# Fitting a minibinder to a bacterial cytosolic protein

The target is a cytosolic protein from bacteria, or possibly one domain of it. Its site consists of two helical stretches and a loop, where nonpolar side chains lie among charged ones.

Target sequence: MLNIEKIEDLSREQLIELLNIYAKNWLAHDGCWFLSIEEVEGIEKAMDYDREAWRKFTVVEAKRLIDFLQLGENSGIEGLAKALKFRLYSTLNEDKVEIIDEKTIRYYVKTCRVQAARRKKGLKDFPCKSVGIVEYSYFAKTIDDRFETKCLSCPPDINDNDYYCIWEFKLNLLKNHNLDII

Starting minibinder, 92 residues: GSRERRAIARIFEAMARYTRNPAMREELEELVERVEAGEMTIRETLRKLARQLMALSYEMDDDDDDDAVFEAVAAAGGMDPDELREFLALAQ

Structure prediction before any mutation:
């Protein structure tokens, strides 16, 4: 038993370990919730609920990261690249962010903890594309509403064998930010 | 058949010994009884097994060996891991 009574007494290494524990706890709760719905109402309904939950949650997460990272409003490429690195799932998954050009970011998930577990058991890949479109589109638009999100590869539509999924975010620079004040 | 049903029941029993969650253990023990009683089709049982294996994986920490657990529960059902994977895939 550790002789610790409050979080403030933890070392830096212990705090990082606790963050990983919290991320795993969230994943376990999310997964068990999904499995419980799937058992009673089937996978199609569980997916409906999952998309609706992500539509709300991903905006909450993005807003908290905007405040924590001090990104400001409509922080563009730099803000999104930074926010993606601090998403909860970035703690759990092996991923990377790539700035392609002045208006384009790609986000790569090399390994997904849930997918790896499913593959080890011979289960079909979870069909994340329809959930991921909601998850990533609302996240990016919360950082900067000029972003358009595109799936480059994600189950069931896999176009790359090296990554679980790949997402592309482009700034639509034609979108008016009301720069014409007069 | 009845051979497949008994194999899956043995897998649920093994999983009940691995889970650290008393509620999951109770559920797995009930599943053994339902499967042995013929209350579930083989397809329903395989789909339930897949979900229970995922729930068990969600309990695991970084120092746990998910592959070793999968191998052990497969062995309890008289299968190697590849045989269990193929069996589970039939119900997907």
């Amino acid at each position: 038993m550790l002789n610790i009574e409050k979080i403030e007494d933890l070392s830096r290494e212990q705090l990082i370990e606790l963050l990983n524990i919290y991320a795993k706890n969230w994943l376990a709760h999310d997964g068990c919730w999904f499995l419980s719905i799937e058992e009673v109402e089937g996978i199609e309904k569980a997916m409906d609920y999952d998309r609706e939950a992500w539509r709300k949650f991903t905006v909450v997460e993005a807003k908290r990261l905007i405040d924590f990272l001090q990104l400001g409003e409509n922080s563009g490429i730099e803000g999104l690249a930074k926010a993606l690195k601090f998403r909860l799932y970035s703690t759990l998954n092996e991923d990377k962010v790539e700035i392609i050009d002045e208006k384009t970011i790609r986000y790569y998930v090399k390994t997904c903890r849930v997918q790896a577990a499913r593959r080890k058991k011979g289960l079909k890949d979870f069909p994340c594309k329809s959930v991921g479109i909601v998850e990533y589109s609302y996240f990016a638009k919360t950082i900067d509403d000029r972003f358009e999100t595109k799936c480059l590869s994600c189950p069931p539509d896999i176009n790359d064998n090296d990554y679980y999924c790949i997402w592309e975010f482009k700034l639509n620079l034609l979108k008016n930010h009301n720069l014409d004040i007069i | 058949g009845s051979r497949e049903r008994r194999a899956i029941a043995r897998i649920f029993e093994a999983m009940a010994r691995y889970t650290r969650n008393p509620a999951m253990r109770e559920e797995l023990e009930e599943l053994v009884e339902r499967v042995e009683a013929g209350e579930m089709t083989i397809r329903e049982t395989l789909r339930k097994l897949a979900r229970q294996l995922m729930a068990l994986s969600y309990e695991m920490d970084d120092d746990d060996d998910d592959d070793a657990v999968f191998e052990a529960v497969a062995a309890a059902g008289g299968m190697d891991p590849d045989e269990l994977r193929e069996f589970l895939a039939l119900a997907q």

Every structure and change in binding here is computed rather than measured. Each design mutates the working design, the best one so far. Residues belong to the binder unless labelled as the target's.

## Helix 3 and the loop after it

How would you describe the impact of S57M with D64E on binding?

Prediction: Positive, most likely. On helix 3, S57 hydrogen-bonds to target K121. M57 instead lies against target R113, V114 and A117, with a backbone hydrogen bond to target R113. Nearby, Y58 reaches target V114, and the loop gains backbone hydrogen bonds while D62 loses its salt bridges. Position 64, on helix 4, makes no lasting contact either way. Added nonpolar packing is a plausible cause, though neither mutation is tested alone. Both enter the working design.

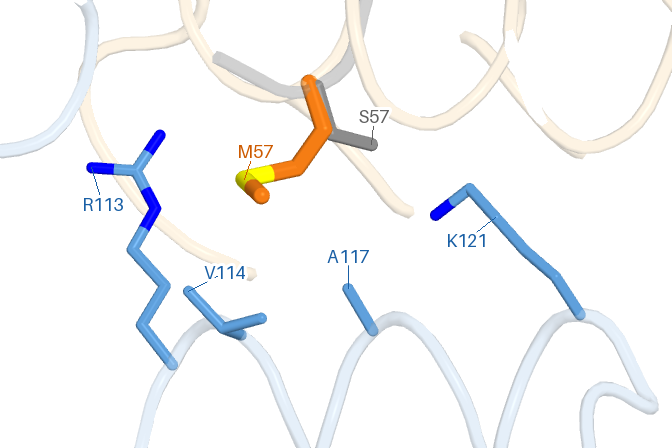
S57M, with the old side chain in gray, the new one in orange, and target R113, V114, A117 and K121 in blue. These views use one predicted model apiece and draw its polar contacts as dashes; a bond that most other predictions lack is treated as absent in the text.

How does K48H alter the way the binder recognises the target?

Prediction: Recognition worsens. K48, on helix 3, forms a salt bridge with target E39, whereas the shorter, mostly neutral histidine only rests against it. Losing the charge pair may be costly in this setting. K48 stays.

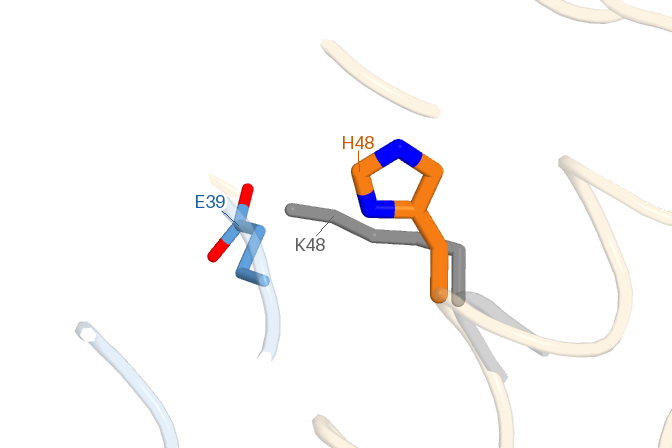
K48H beside target E39.

Is binding to the target worse or better with D62Y?

Prediction: Worse. Loop residue D62 only grazes target R113, and tyrosine settles against target K24. An acid may suit these positive surroundings better than a ring does. D62 stays.

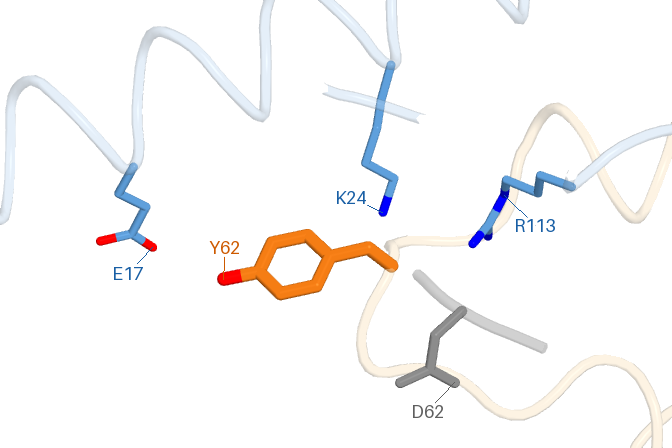
D62Y with target E17, K24 and R113.

## The faces of helices 3, 4 and 5

Is the effect of F70M with L88A on affinity enhancing, neutral or detrimental?

Prediction: Strongly detrimental. F70 on helix 4 and L88 on helix 5 both press against target K121, and the mutant cannot be placed reliably on the target. These large nonpolar residues may be needed to cradle the lysine's hydrocarbon stem, though their separate roles are unresolved. Neither mutation is kept.

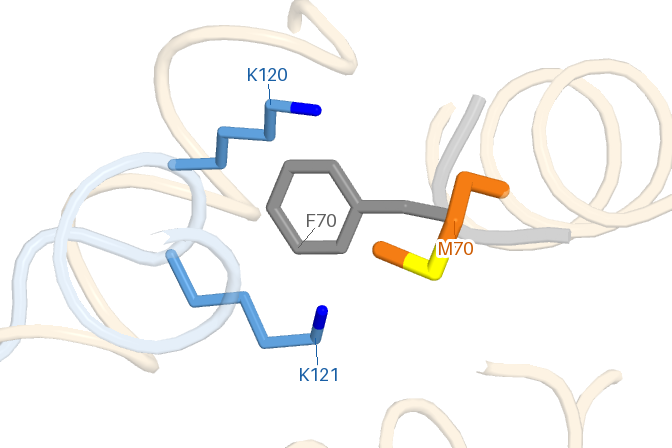
F70M laid onto the earlier design's pose, with target K120 and K121.

Do Y58F and D67T together reduce the binder's affinity for the target?

Prediction: Yes, they reduce it. On helix 3, F58 keeps the tyrosine's contacts with target L27, A28, G31, L35 and V114. On helix 4, T67 offers target K120 a hydrogen bond where D67 makes a salt bridge. The loop also trades backbone hydrogen bonds for salt bridges. The missing charge, the missing hydroxyl or both could be responsible, and the pair is dropped.

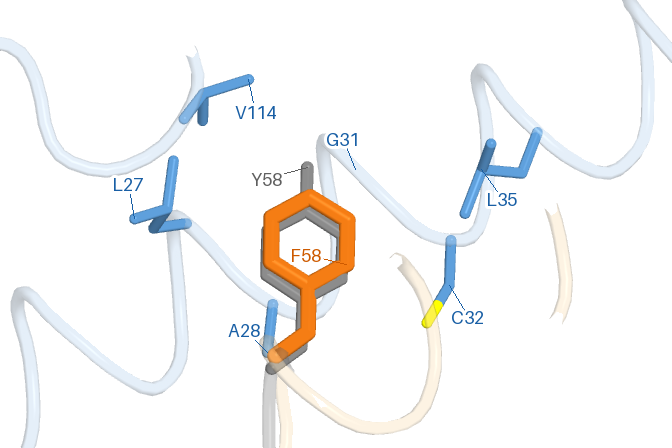
Y58F among target L27, A28, G31, C32, L35 and V114.

Were the binder to carry L53F and D62W, how would it fare?

Prediction: Likely far worse than the working design. L53 on helix 3 touches target K121 and D62 skims target R113, but neither aromatic replacement holds a contact. Other contacts shift too, with A50 leaving target L123 and R51 leaving target L35. The extra bulk may change how the binder sits. Both mutations are discarded.

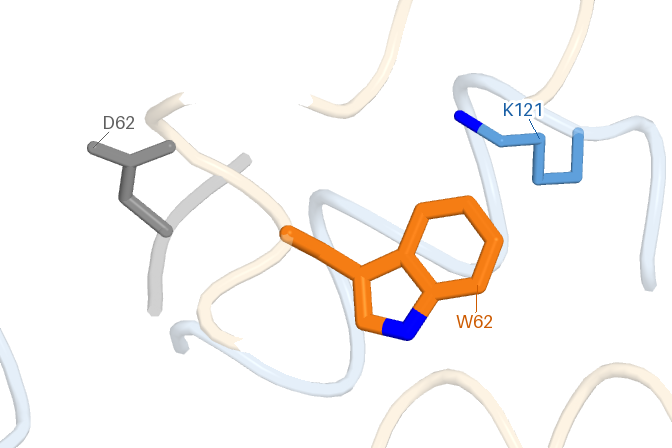
D62W, with the old binder laid onto the new pose and target K121 drawn.

What impact would you expect L53M to have on binding?

Prediction: Negative, most likely. Methionine still meets target K121, while in the loop D61 loses backbone hydrogen bonds and D62 gains salt bridges. The contacts give no clear cause, though leucine's compact, branched shape may fit better. L53 stays.

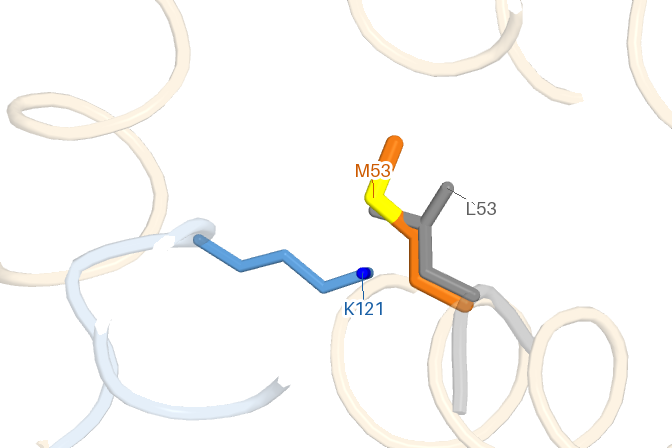
L53M beside target K121.

How do Y58W and R85K alter recognition of the target?

Prediction: Recognition worsens sharply. W58 picks up target C32 but loses target L35, which R51 also releases. On helix 5, K85 keeps the arginine's contacts with target K120, K121 and G122. The larger ring may fit poorly against the target helix, although R85K could contribute too. Neither is kept.

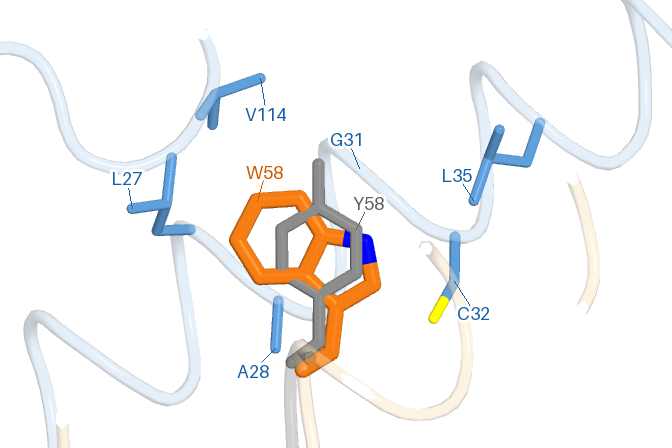
Y58W among target L27, A28, G31, C32, L35 and V114.

Is binding worse or better with R51E and L53E?

Prediction: Much worse. In the working design, R51 lies against target L35 and E39, and L53 against target K121. The mutant has no dependable bound arrangement. One new acid may repel target E39, while the other puts charge where nonpolar packing seems preferred. Both are dropped.

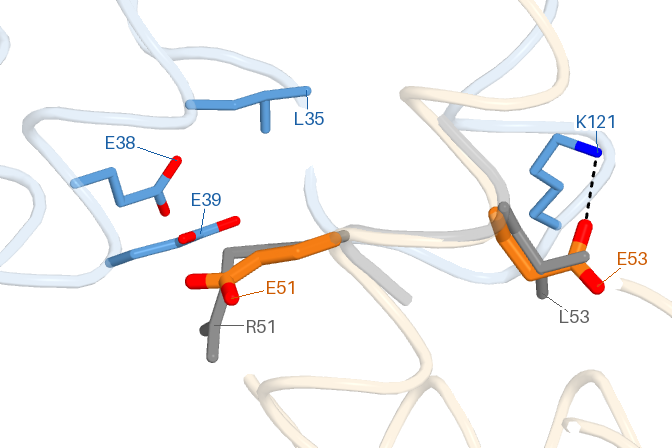
R51E and L53E with target L35, E38, E39 and K121.

How would you classify the effect of M54G with R85Y on affinity: enhancing, neutral or detrimental?

Prediction: Detrimental, by a wide margin. M54 on helix 3 spans target L35, A117, R118 and L123, while R85 covers target K120 through G122. No convincing complex emerges for the mutant. Glycine removes a central side chain and tends to loosen helices, which may explain this, but the tyrosine's share is unknown. Neither is kept.

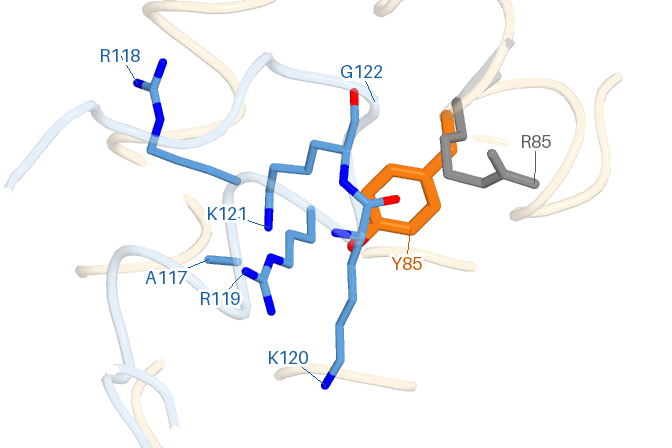
R85Y laid onto the earlier design's pose, with target A117 through G122.

Does L88I reduce the binder's affinity for the target?

Prediction: No, it raises it. L88 touches target K121, and isoleucine reaches target G122 as well. Elsewhere, D63 gains a salt bridge with target R113, and R51 loses target L35. Moving the side chain's branch while keeping its size may improve the fit where the target helix ends. L88I joins the working design.

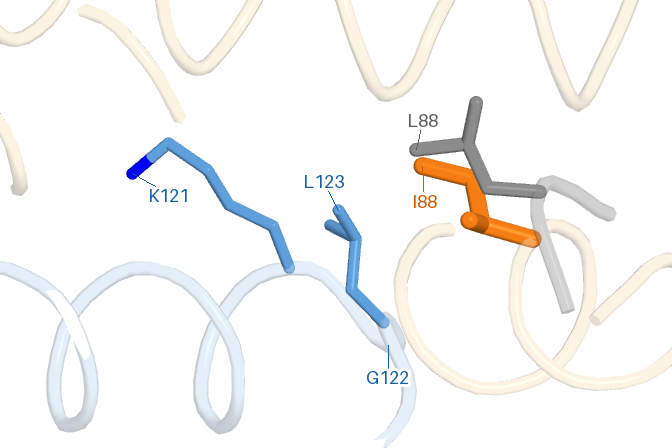
L88I with target K121, G122 and L123.

How would a binder carrying L53E and M54W fare?

Prediction: Likely far worse than the working design. L53 contacts target K121, and M54 nestles among target L35, A117 and R118. With both replaced, the binder's placement becomes uncertain. A new charge beside a bulky, rigid ring plausibly disrupts this close packing. The pair is discarded.

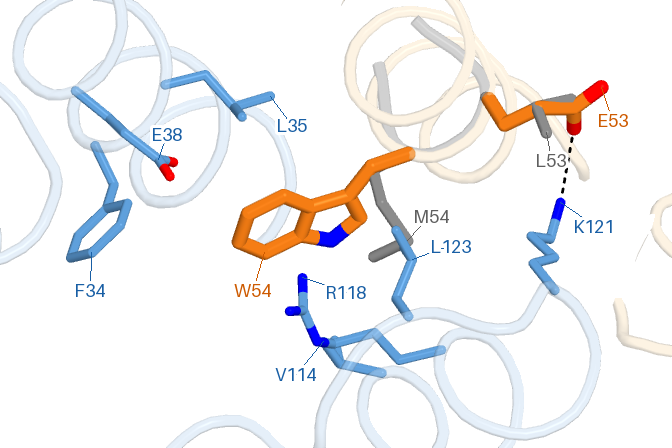
M54W and L53E with nearby target residues, including L35, V114, R118, K121 and L123.

## Around target E39

How would you describe the impact of K48H with A50G?

Prediction: Negligible, most likely. On helix 3, H48 gives up the salt bridge and only brushes target E39, while G50 keeps little of the alanine's contact with target L123. The contacts do not explain why this pair is tolerated when K48H alone sets back an earlier working design. Neither is carried forward.

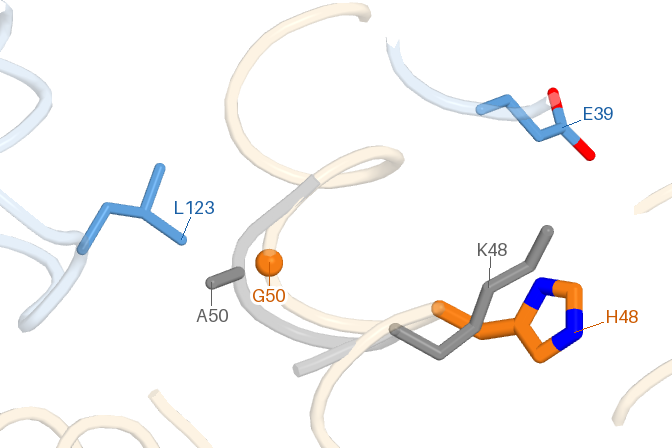
K48H and A50G with target E39 and L123.

How do E27R and V69A change the way the binder recognises the target?

Prediction: Recognition improves. E27, on helix 2, holds a negative charge near target E39, and arginine turns that like-charge pairing into a salt bridge. R51 also regains target L35. Position 69, on helix 4, has no stable target contact before or after. Charge reversal is the likelier cause, though it is not isolated. Both enter the working design.

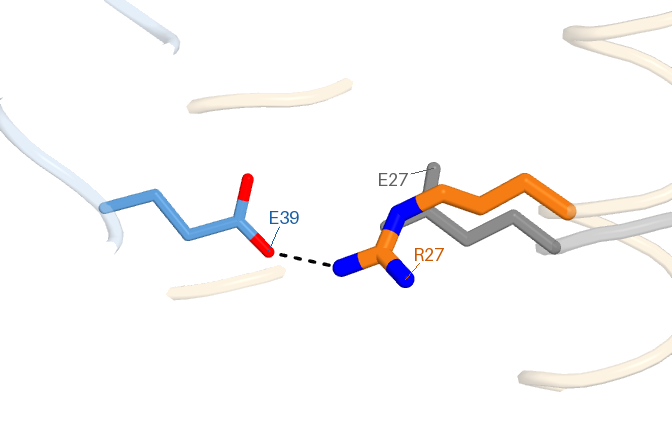
E27R beside target E39.

## Behind the contact surface

Is binding worse or better with M40L and L84F?

Prediction: Worse. Neither position 40, in a loop, nor position 84, on helix 5, holds on to the target before or after. Yet K48 loses its salt bridge with target E39, perhaps through repacking within the binder. Both mutations are dropped.

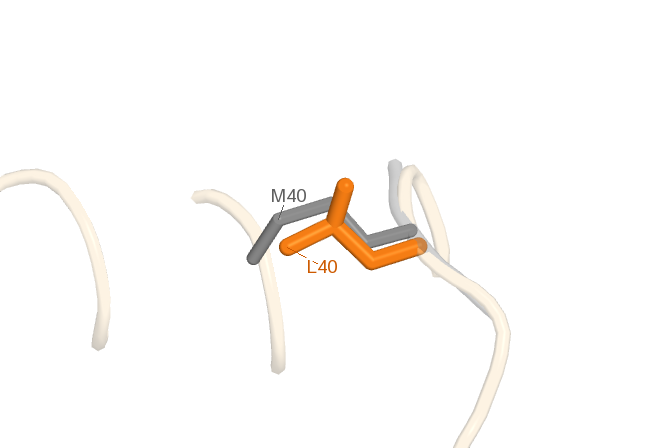
M40L, with no target residue close enough to draw.

Would you class R43K with L84F as enhancing, neutral or detrimental to affinity?

Prediction: Detrimental. Position 43, on helix 3, and position 84 make no persistent target contact in either form, so contacts offer no explanation. L84F is shared with the previous design, which makes it a suspect, but it is never tried alone. Neither is kept.

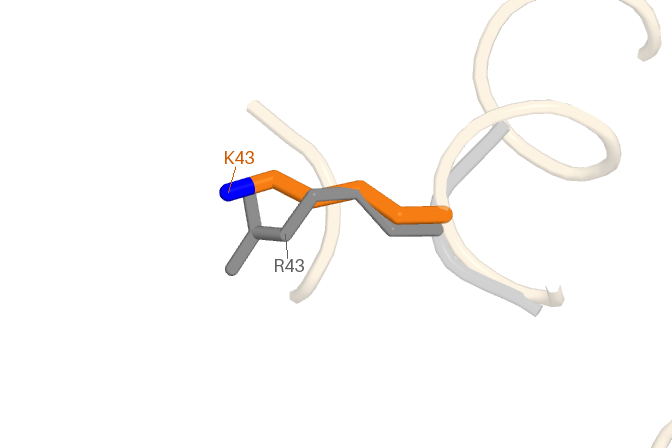
R43K, with no target residue within drawing range.

Does L28A reduce the binder's affinity for the target?

Prediction: Yes, it reduces it greatly. Neither leucine nor alanine at this helix 2 position steadily touches the target. Even so, K48 loses its salt bridge with target E39, and M57 lets go of target R113. The leucine may brace the fold that positions these residues. L28 stays.

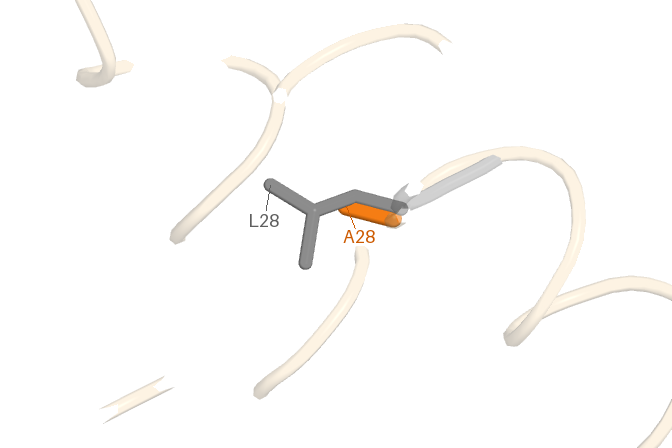
L28A, with the old binder laid onto the new pose and no target residue near enough to draw.

## The interface as a whole

The best design carries E27R, S57M, D64E, V69A and L88I. It is predicted to bind far better than the start, with a confidently modelled interface.

Final sequence: GSRERRAIARIFEAMARYTRNPAMRERLEELVERVEAGEMTIRETLRKLARQLMALMYEMDDDEDDDAAFEAVAAAGGMDPDELREFIALAQ

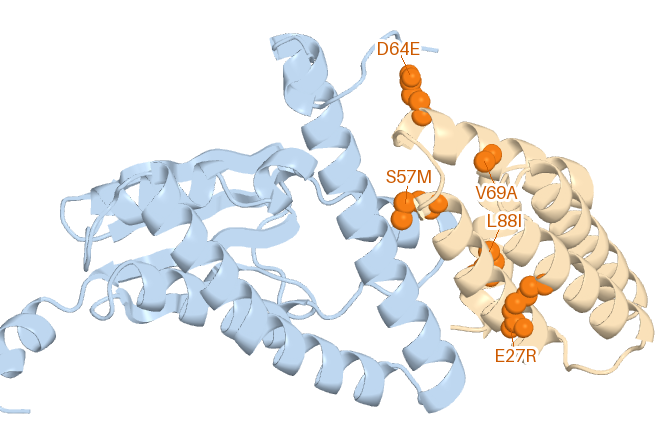
The final complex, with the target pale blue, the binder pale orange and side chains that differ from the start as orange spheres.

The predictions favor a nonpolar centre on helix 3, with flexible methionines at 54 and 57 and a tyrosine at 58 covering the patch around target L35, V114 and A117. Around target K121, they favor closely fitting hydrophobic residues: L53, F70 and I88. Shape matters here, since leucine outperforms methionine at 53 and isoleucine outperforms leucine at 88.

At the edges, they favor complementary charge. R27 and K48 pair with target E39, with R51 alongside, while D63, D66 and D67 meet target R113, K121 and K120, respectively.

They disfavor an aromatic residue at 62 and trimming L28 to alanine. Designs with acids at 51 and 53, glycine or tryptophan at 54, tryptophan at 58, smaller residues at 70 and 88, or phenylalanine at 84 also fare worse, though that evidence comes only from paired mutations.